# Stepwise swaps in a minibinder against an Amycolatopsis oxidoreductase

The target was a PPOX class F420-dependent oxidoreductase from Amycolatopsis.

Target sequence: MAKNPTPRTLDEAALSAFIAEHTFGALATLKRDGRPHLSTVVYTWDPEAREIRISTTEERLKVKQLRNNPTASLYVSSADHWKFAVVEGKAELSEVTRTPDDGDRLYITLRAEKLYGTALDIA

Starting binder: NNALDELVRYIERITRFLFKRGGRSAVDFILRNLRPYVRLVLEYMKGKGLDFPEELVERIFFVIIDEYLYDEEEEDEEEEEEEEEEEEEEEQ

The predicted pose of the binder on its target:
Amino acid sequence: MAKNPTPRTLDEAALSAFIAEHTFGALATLKRDGRPHLSTVVYTWDPEAREIRISTTEERLKVKQLRNNPTASLYVSSADHWKFAVVEGKAELSEVTRTPDDGDRLYITLRAEKLYGTALDIA
Amino acid sequence: NNALDELVRYIERITRFLFKRGGRSAVDFILRNLRPYVRLVLEYMKGKGLDFPEELVERIFFVIIDEYLYDEEEEDEEEEEEEEEEEEEEEQ
């Protein structure tokens, strides 16, 4: 008879591969009063640098929040929620590029100070 | 590398243009015309040598629309906090 699956902690390689396989995540930033703000973001992952990169525009509230407090986390989940990864760190904001058509653009870079996650393999 | 960034930038260009013209009314317009806009994006990217899944483009539209709506509703609160800080600095 099949037994219930057991959760497992993911190692660095598994976390990096999982993050690289996904495109969307929930970014947590902090409002000035300390309350969390969650926004869905499109990101890329550089496994060698251990960095998340998000392209955005200067007027977004998440950017204003990160200028005030760079503390951020990114949560990435499988569609069925049985597997997830979290990247925690401090965000760096690139210089702003002024464009006539695309607005005032910058990159948010989140280097992993902590990287963790678990999986429950349903077979 | 930059392919996903170019996709996001172009979708944001479209939504930015429409929100400037119609504000919140742009949401209904985009959603009723989503497939034509998705095709426009796919054709533009293909002209640049980039090929993306149609579903990815659709999902990015939703993400960007949701962020504009959230920021629009919350923007007054953040502006008030910024004004209070500027007044405090001027009082030194």

All structures and outcomes here came from computation, and no affinity was measured.

## 1. D5V/R16H/Y70W/E74W

D5V/R16H/Y70W/E74W underperformed the starting design in silico by a wide margin. On binder helix 1, D5 had hydrogen-bonded to target S55 and Y107, whereas valine could only rest against Y107. H16 lost arginine's salt bridge to target E59. On helix 3, W70 gave up tyrosine's contact with target H37, and W74 stayed against target L61 but lacked the salt bridge to K31. The lost polar contacts were a plausible cause, though no swap could be singled out.

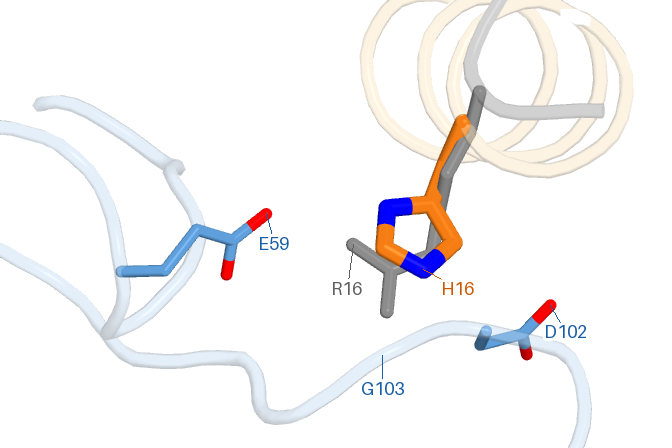
R16H beside target E59, D102 and G103, with the old side chain gray, the new one orange and target residues blue. Only one of the repeated predictions is pictured each time, with dashes for its possible hydrogen bonds; the text goes by what most predictions agree on, which may be fewer bonds.

## 2. R13K/R59L/E81D

R13K/R59L/E81D gave a predicted loss against the starting design. Binder K13 still lay against target D101 but lacked arginine's salt bridge to D102, and binder R16 moved from target E59 toward D102. L59 kept the contact with target F24, while D81 left the like-charged target D33 and only grazed R32. Weaker pairing with the target's acidic loops may have been responsible.

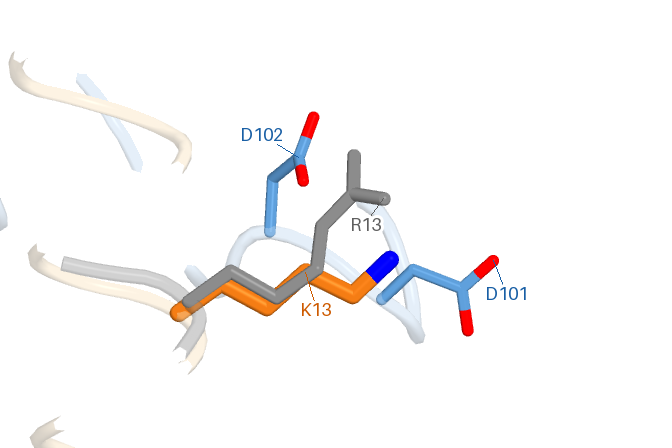
R13K with target D101 and D102.

## 3. E12D/E75R/E85Q

E12D/E75R/E85Q outperformed the starting design in silico and became the current lead. The shorter D12 preserved the salt bridge to target R105. Neither R75 nor Q85 touched the target consistently, although binder Y70 gained contact with target L61. Removing negative charge from the very acidic end of helix 3 might have helped, but the contacts offered little explanation.

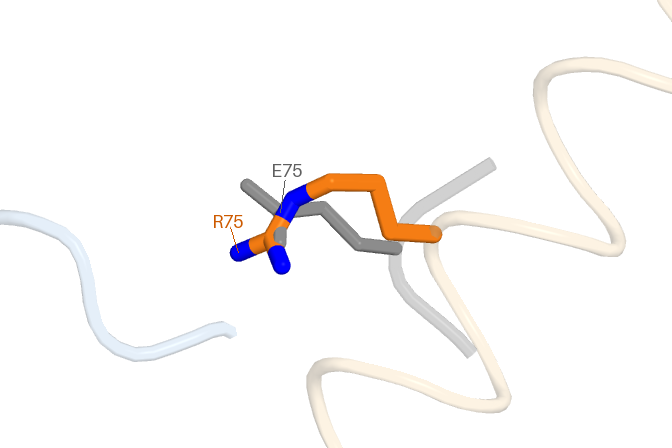
E75R, with no target residue near enough to be drawn.

## 4. E74H

E74H was computed to be favorable and was carried forward. Binder E74 had formed a salt bridge with target K31, whereas histidine only brushed target L61. Farther along helix 3, E82 settled against target R32. As the sole swap, E74H earned the credit, and the K31 bridge appeared dispensable, but why its replacement helped was unclear.

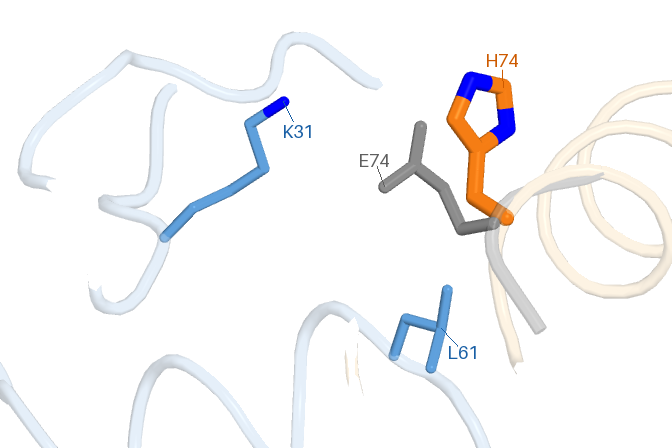
E74H with target K31 and L61.

## 5. L4Y/D5E/R16E

L4Y/D5E/R16E came out about level with the current lead and was not kept. Binder L4 had covered target T23, V42 and T44, of which tyrosine retained only T23. E16 replaced a salt bridge to target E59 with a like-charge encounter. The longer E5, however, kept aspartate's salt bridge to target R53 and exchanged contact with Y107 for S55 and a hydrogen bond to T44. Gains and losses may have cancelled.

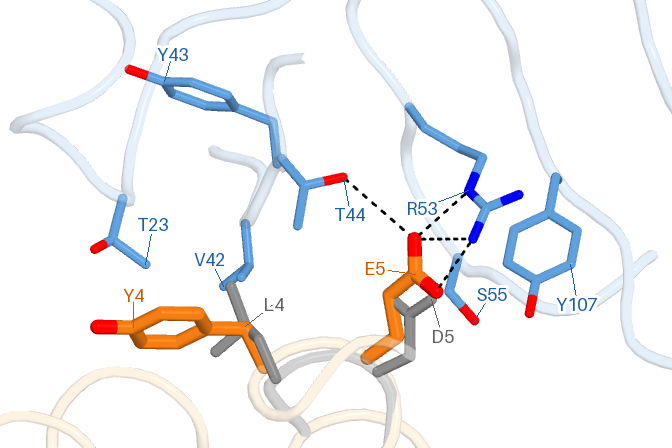
D5E and L4Y among target T23, V42, T44, R53, S55 and Y107.

## 6. R59Q

R59Q made no appreciable difference to the prediction and was set aside. Glutamine lay against target F24 as arginine had. Both side chains can present methylene groups to an aromatic ring, so binder position 59 seemed not to need a positive charge.

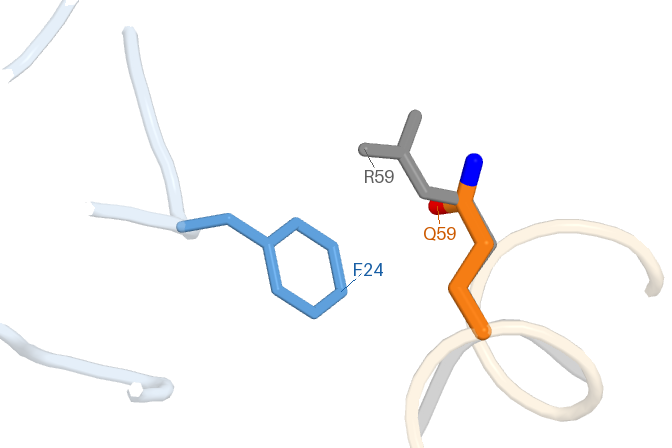
R59Q next to target F24.

## 7. I64L

I64L was computed to be neutral, leaving the current lead in place. Binder I64 had no persistent target contact, and leucine merely skimmed target R60. Elsewhere, binder D5 traded its salt bridge to target R53 for a hydrogen bond to S55, and binder D71 lost its bridge to target R60. These shifts carried no evident net cost.

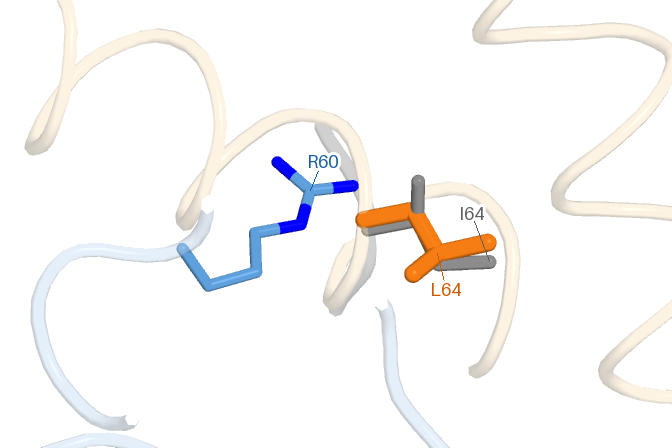
I64L near target R60.

## 8. D12E/E67D/R75E/Q85E

D12E/E67D/R75E/Q85E roughly matched the current lead in silico and was not adopted. Binder E12 and D67 kept the salt bridges to target R105 and K62, respectively, but each lost one to R60. E85 lacked the hydrogen bond that glutamine now made to target R32, and position 75 stayed marginal. This mutant undid all the swaps of mutant 3, suggesting that they mattered less with H74 present or that D67 compensated.

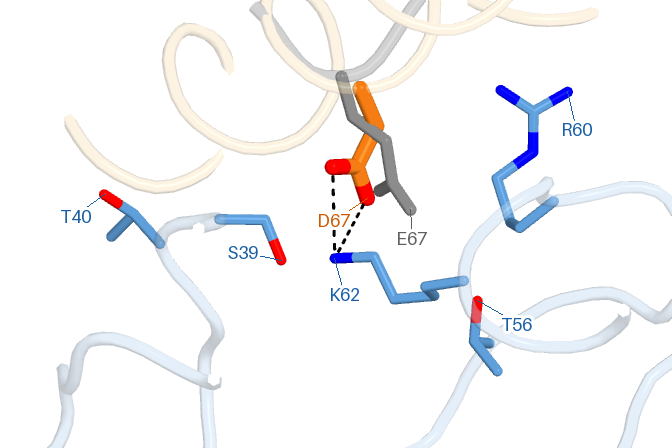
E67D with target S39, T40, T56, R60 and K62.

## 9. L4W/E78R/E82A

By the model, L4W/E78R/E82A was less likely to bind than the current lead. Binder W4 touched the same target residues as leucine: T23, V42 and T44. The visible losses lay on helix 3, where R78 lacked glutamate's hydrogen bond to target Q65 and A82 abandoned the salt bridge to target R32. Binder E81 took over that bridge, but Q85 lost its hydrogen bond there. Disturbing these polar contacts may have mattered, though tryptophan's bulk could not be ruled out.

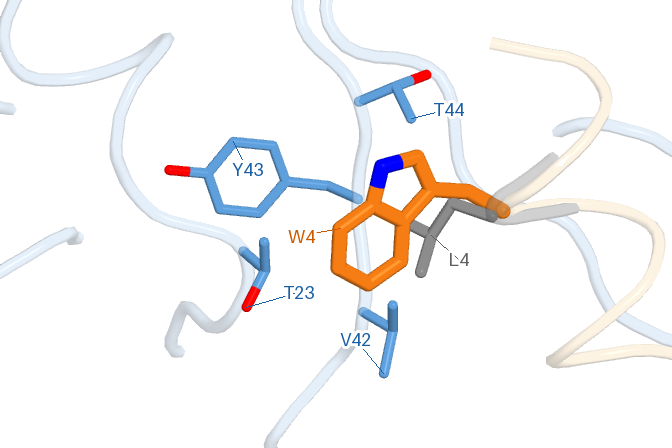
L4W with target T23, V42, Y43 and T44.

## 10. L4V/R16N/I60F

A predicted loss followed from L4V/R16N/I60F. The shorter binder V4 reached target T44 but no longer T23 or V42. Neutral N16 could not form the salt bridge to target E59. Binder F60 extended isoleucine's contact with target F24 to T23 and V42, the surface that position 4 had vacated, yet this wider coverage did not rescue the mutant.

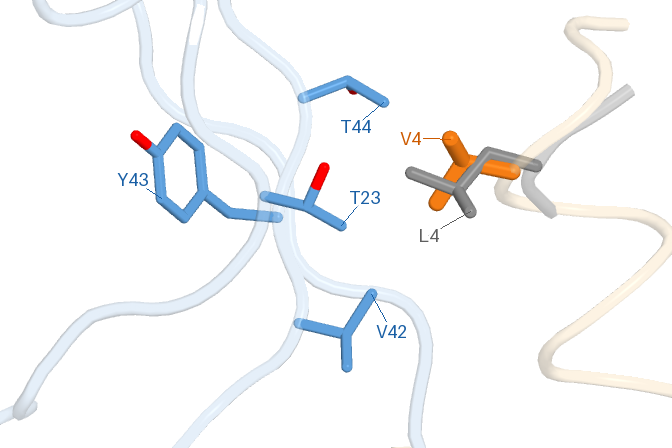
L4V with target T23, V42, Y43 and T44.

## 11. L4I/R9M/E67R/R75F

L4I/R9M/E67R/R75F was computed to be strongly unfavorable. Binder E67 had formed salt bridges with target R60 and K62. Arginine lost both, instead touching S39 and hydrogen-bonding to H37 and, through the backbone, R60. Binder I4 retained only target T44, M9 lost the salt bridge to target D102, and F75 found target K64. Placing a positive charge beside basic residues was a likely contributor, alongside the losses on helix 1.

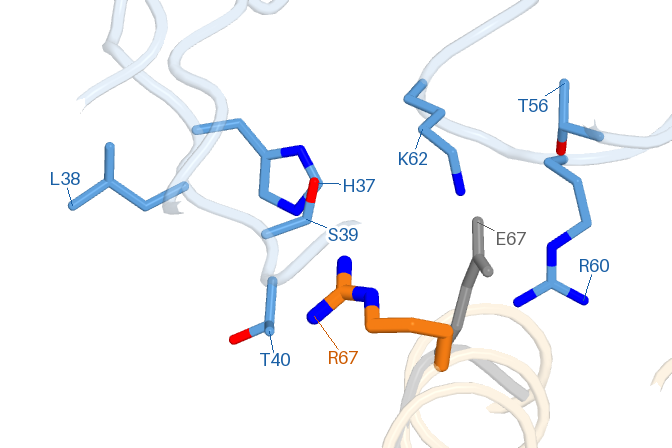
E67R among target H37, S39, T40, R60 and K62.

## 12. L4V/R9K/R13V/R59W

L4V/R9K/R13V/R59W underperformed the current lead in silico. Binder V4 again fell short of target T23 and V42. K9 preserved the salt bridge to target D102, but V13 could only lean against that aspartate, and W59 found no partner beyond target F24. The shortened side chains at positions 4 and 13 were the most apparent liabilities.

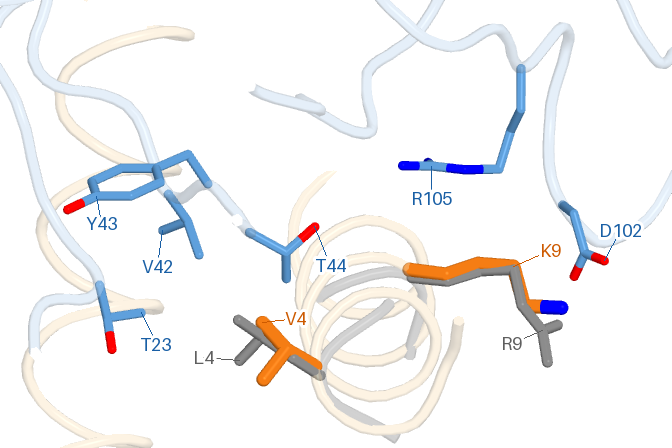
L4V and R9K with target T23, V42, T44, D102 and R105.

## 13. D5I/V8A/L56I

The model rated D5I/V8A/L56I less likely to bind. Binder I5 lay against target T44 and Y107 but could not pair with R53 as aspartate had. A8 lost valine's contact with target V42, and I56, branched closer to the backbone than leucine, hardly reached target F24. Thinner nonpolar packing and the missing salt bridge could both have contributed.

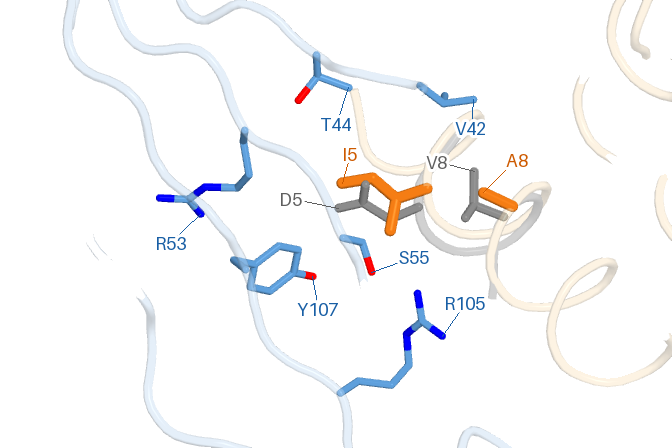
D5I and V8A with target V42, T44, R53, S55, R105 and Y107.

## 14. R59Y/E67K/Q85A

R59Y/E67K/Q85A produced a large predicted loss. Binder K67 gave up the salt bridges to target R60 and K62, resting against V41 with its positive charge close to K62. Y59 maintained contact with target F24, and A85 lost the hydrogen bond to target R32. Together with mutant 11, this pointed to charge reversal at position 67 as costly, although neither mutant tested it alone.

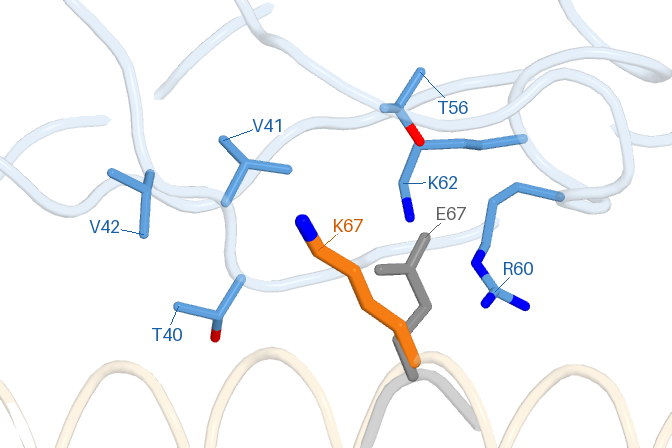
E67K among target T40, V41, V42, R60 and K62.

## 15. V8Y/R16E/Y70L/D71V

V8Y/R16E/Y70L/D71V fell far below the current lead in silico. The model could not place the binder reliably, so only the old contacts were informative. Binder V8 had sat against target V42, R16 had paired with target E59, and Y70 had touched target H37 and L61. Binder D71 had formed a salt bridge to target R60 and a hydrogen bond to the L61 backbone, neither possible for a valine side chain. Since R16E had been tolerated in mutant 5, suspicion fell more on the other swaps.

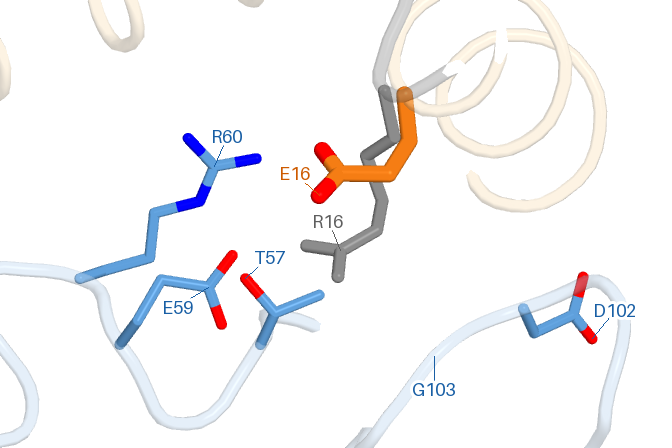
R16E with target T57, E59, R60, D102 and G103.

## 16. N1Y/R9K/R16K/Y70A

N1Y/R9K/R16K/Y70A was computed to be unfavorable. Binder position 1 went from faint target contact to nothing steady. K16 kept the salt bridge to target E59 and added a hydrogen bond to T57, but K9 this time lost the bridge to target D102. A70 no longer reached target H37 or L61, and binder D71 lost its bridge to target R60. Removing the aromatic ring may have loosened this part of helix 3.

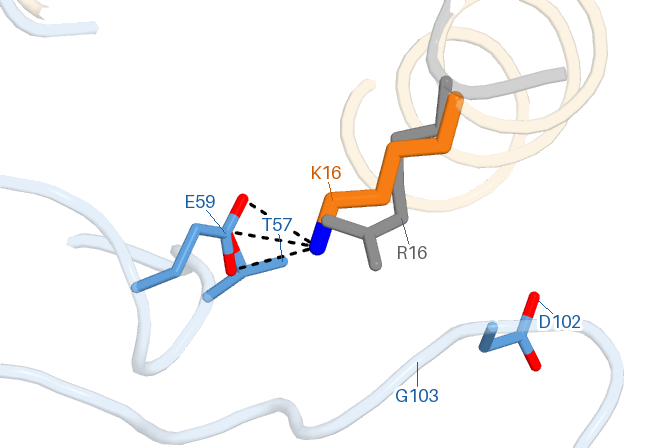
R16K with target T57, E59, D102 and G103.

## 17. N2Q/V8T/R9H/R13E

N2Q/V8T/R9H/R13E registered a predicted loss. Binder R9 and R13 had both formed salt bridges with target D102. H9 instead touched target T99 and hydrogen-bonded to R105, while E13 brought a negative charge close to target D101. The more polar T8 only grazed target V42, and Q2 lost a faint contact with target R53. A poorer charge match to the acidic loop was a plausible explanation.

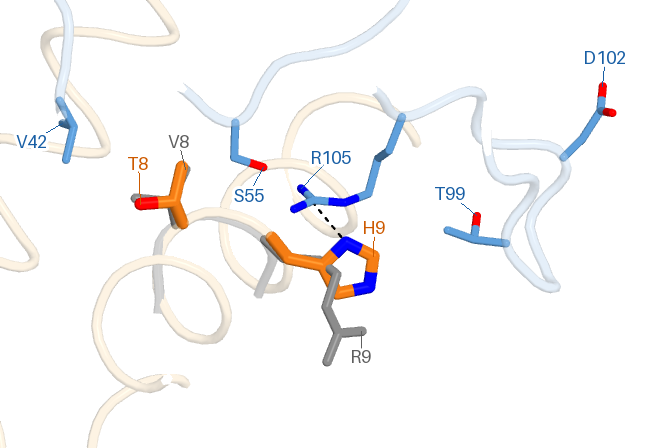
R9H and V8T with target V42, S55, T99, D102 and R105.

## 18. D12A

D12A left the prediction essentially unchanged and was not retained. Binder D12 had formed salt bridges with target R60 and R105, whereas alanine scarcely touched R105. Binder R16 also left target E59 for a hydrogen bond to the P100 backbone. These bridges apparently added little overall, perhaps because pairing charges requires giving up favorable contacts with water.

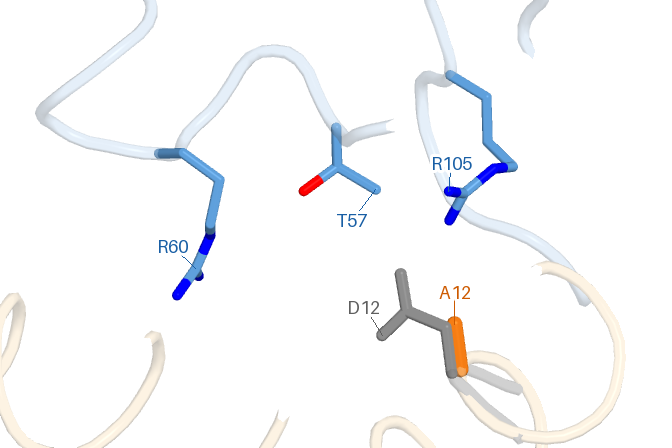
D12A with target T57, R60 and R105.

## 19. D5E/G22A/R59Q/E67D

D5E/G22A/R59Q/E67D delivered a predicted gain and became the current lead. Binder E5 kept the salt bridge to target R53, and its extra reach added contact with S55 and a hydrogen bond to Y107. D67 retained the bridge to target K62 and exchanged the one to R60 for a backbone hydrogen bond. Q59 stayed against target F24. A22 made no lasting target contact, but alanine favors helices more than glycine and may have steadied helix 1. R59Q had been neutral alone, and none of the other swaps was isolated.

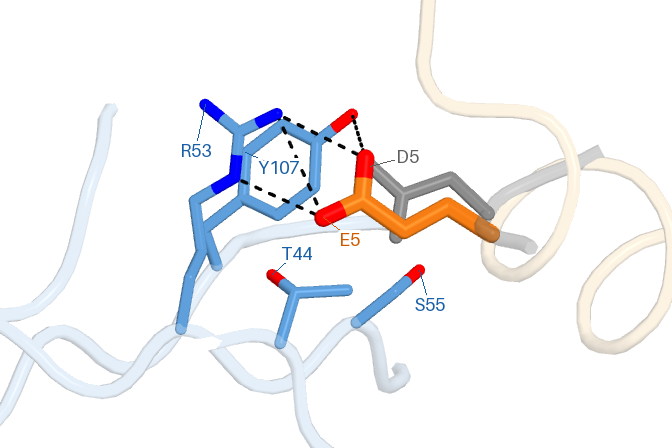
D5E with target T44, R53, S55 and Y107.

## The best design and what the predictions favored

Mutant 19 was the best overall, carrying D5E/E12D/G22A/R59Q/E67D/E74H/E75R/E85Q. It far outperformed the starting design in silico, with a confidently modelled interface.

Final binder: NNALEELVRYIDRITRFLFKRAGRSAVDFILRNLRPYVRLVLEYMKGKGLDFPEELVEQIFFVIIDDYLYDEEHRDEEEEEEEEQEEEEEEQ

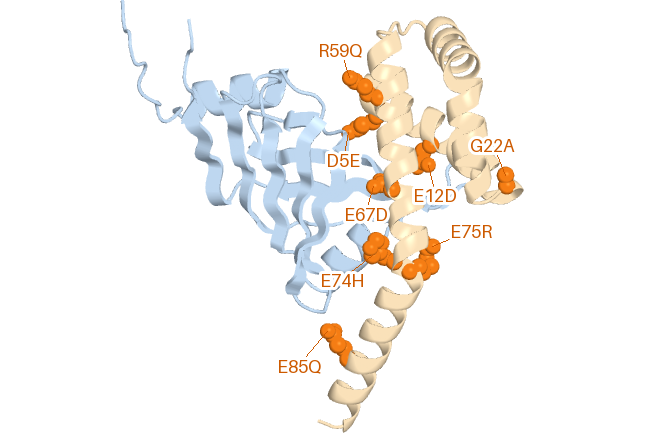
The final complex, with the target pale blue, the binder pale orange and side chains that differ from the start as orange spheres.

The predictions favored a nonpolar core, with binder L4 and V8 on target V42 and binder L56, I60 and V63 on target F24. Around it, they favored matched charges: an acid at binder position 5 for target R53, arginines at 9 and 13 for target D102, and acids at 67 and 71 for target K62 and R60. Binder Y70 supplied an aromatic contact with target H37 and L61.

Binder position 59 accepted glutamine, and histidine was preferred to glutamate at 74. The salt bridges from positions 12 and 16 seemed less essential.

Most evidence on what to avoid came from combined swaps. The predictions disfavored mutants with a positive charge at binder position 67, valine or isoleucine at 4, a nonpolar residue at 5, or replacements for V8, R9, R13, Y70 or D71. Overall, they favored a binder that kept the target's nonpolar patch covered, with basic side chains facing its D101–D102 loop and acidic ones facing R60 and K62.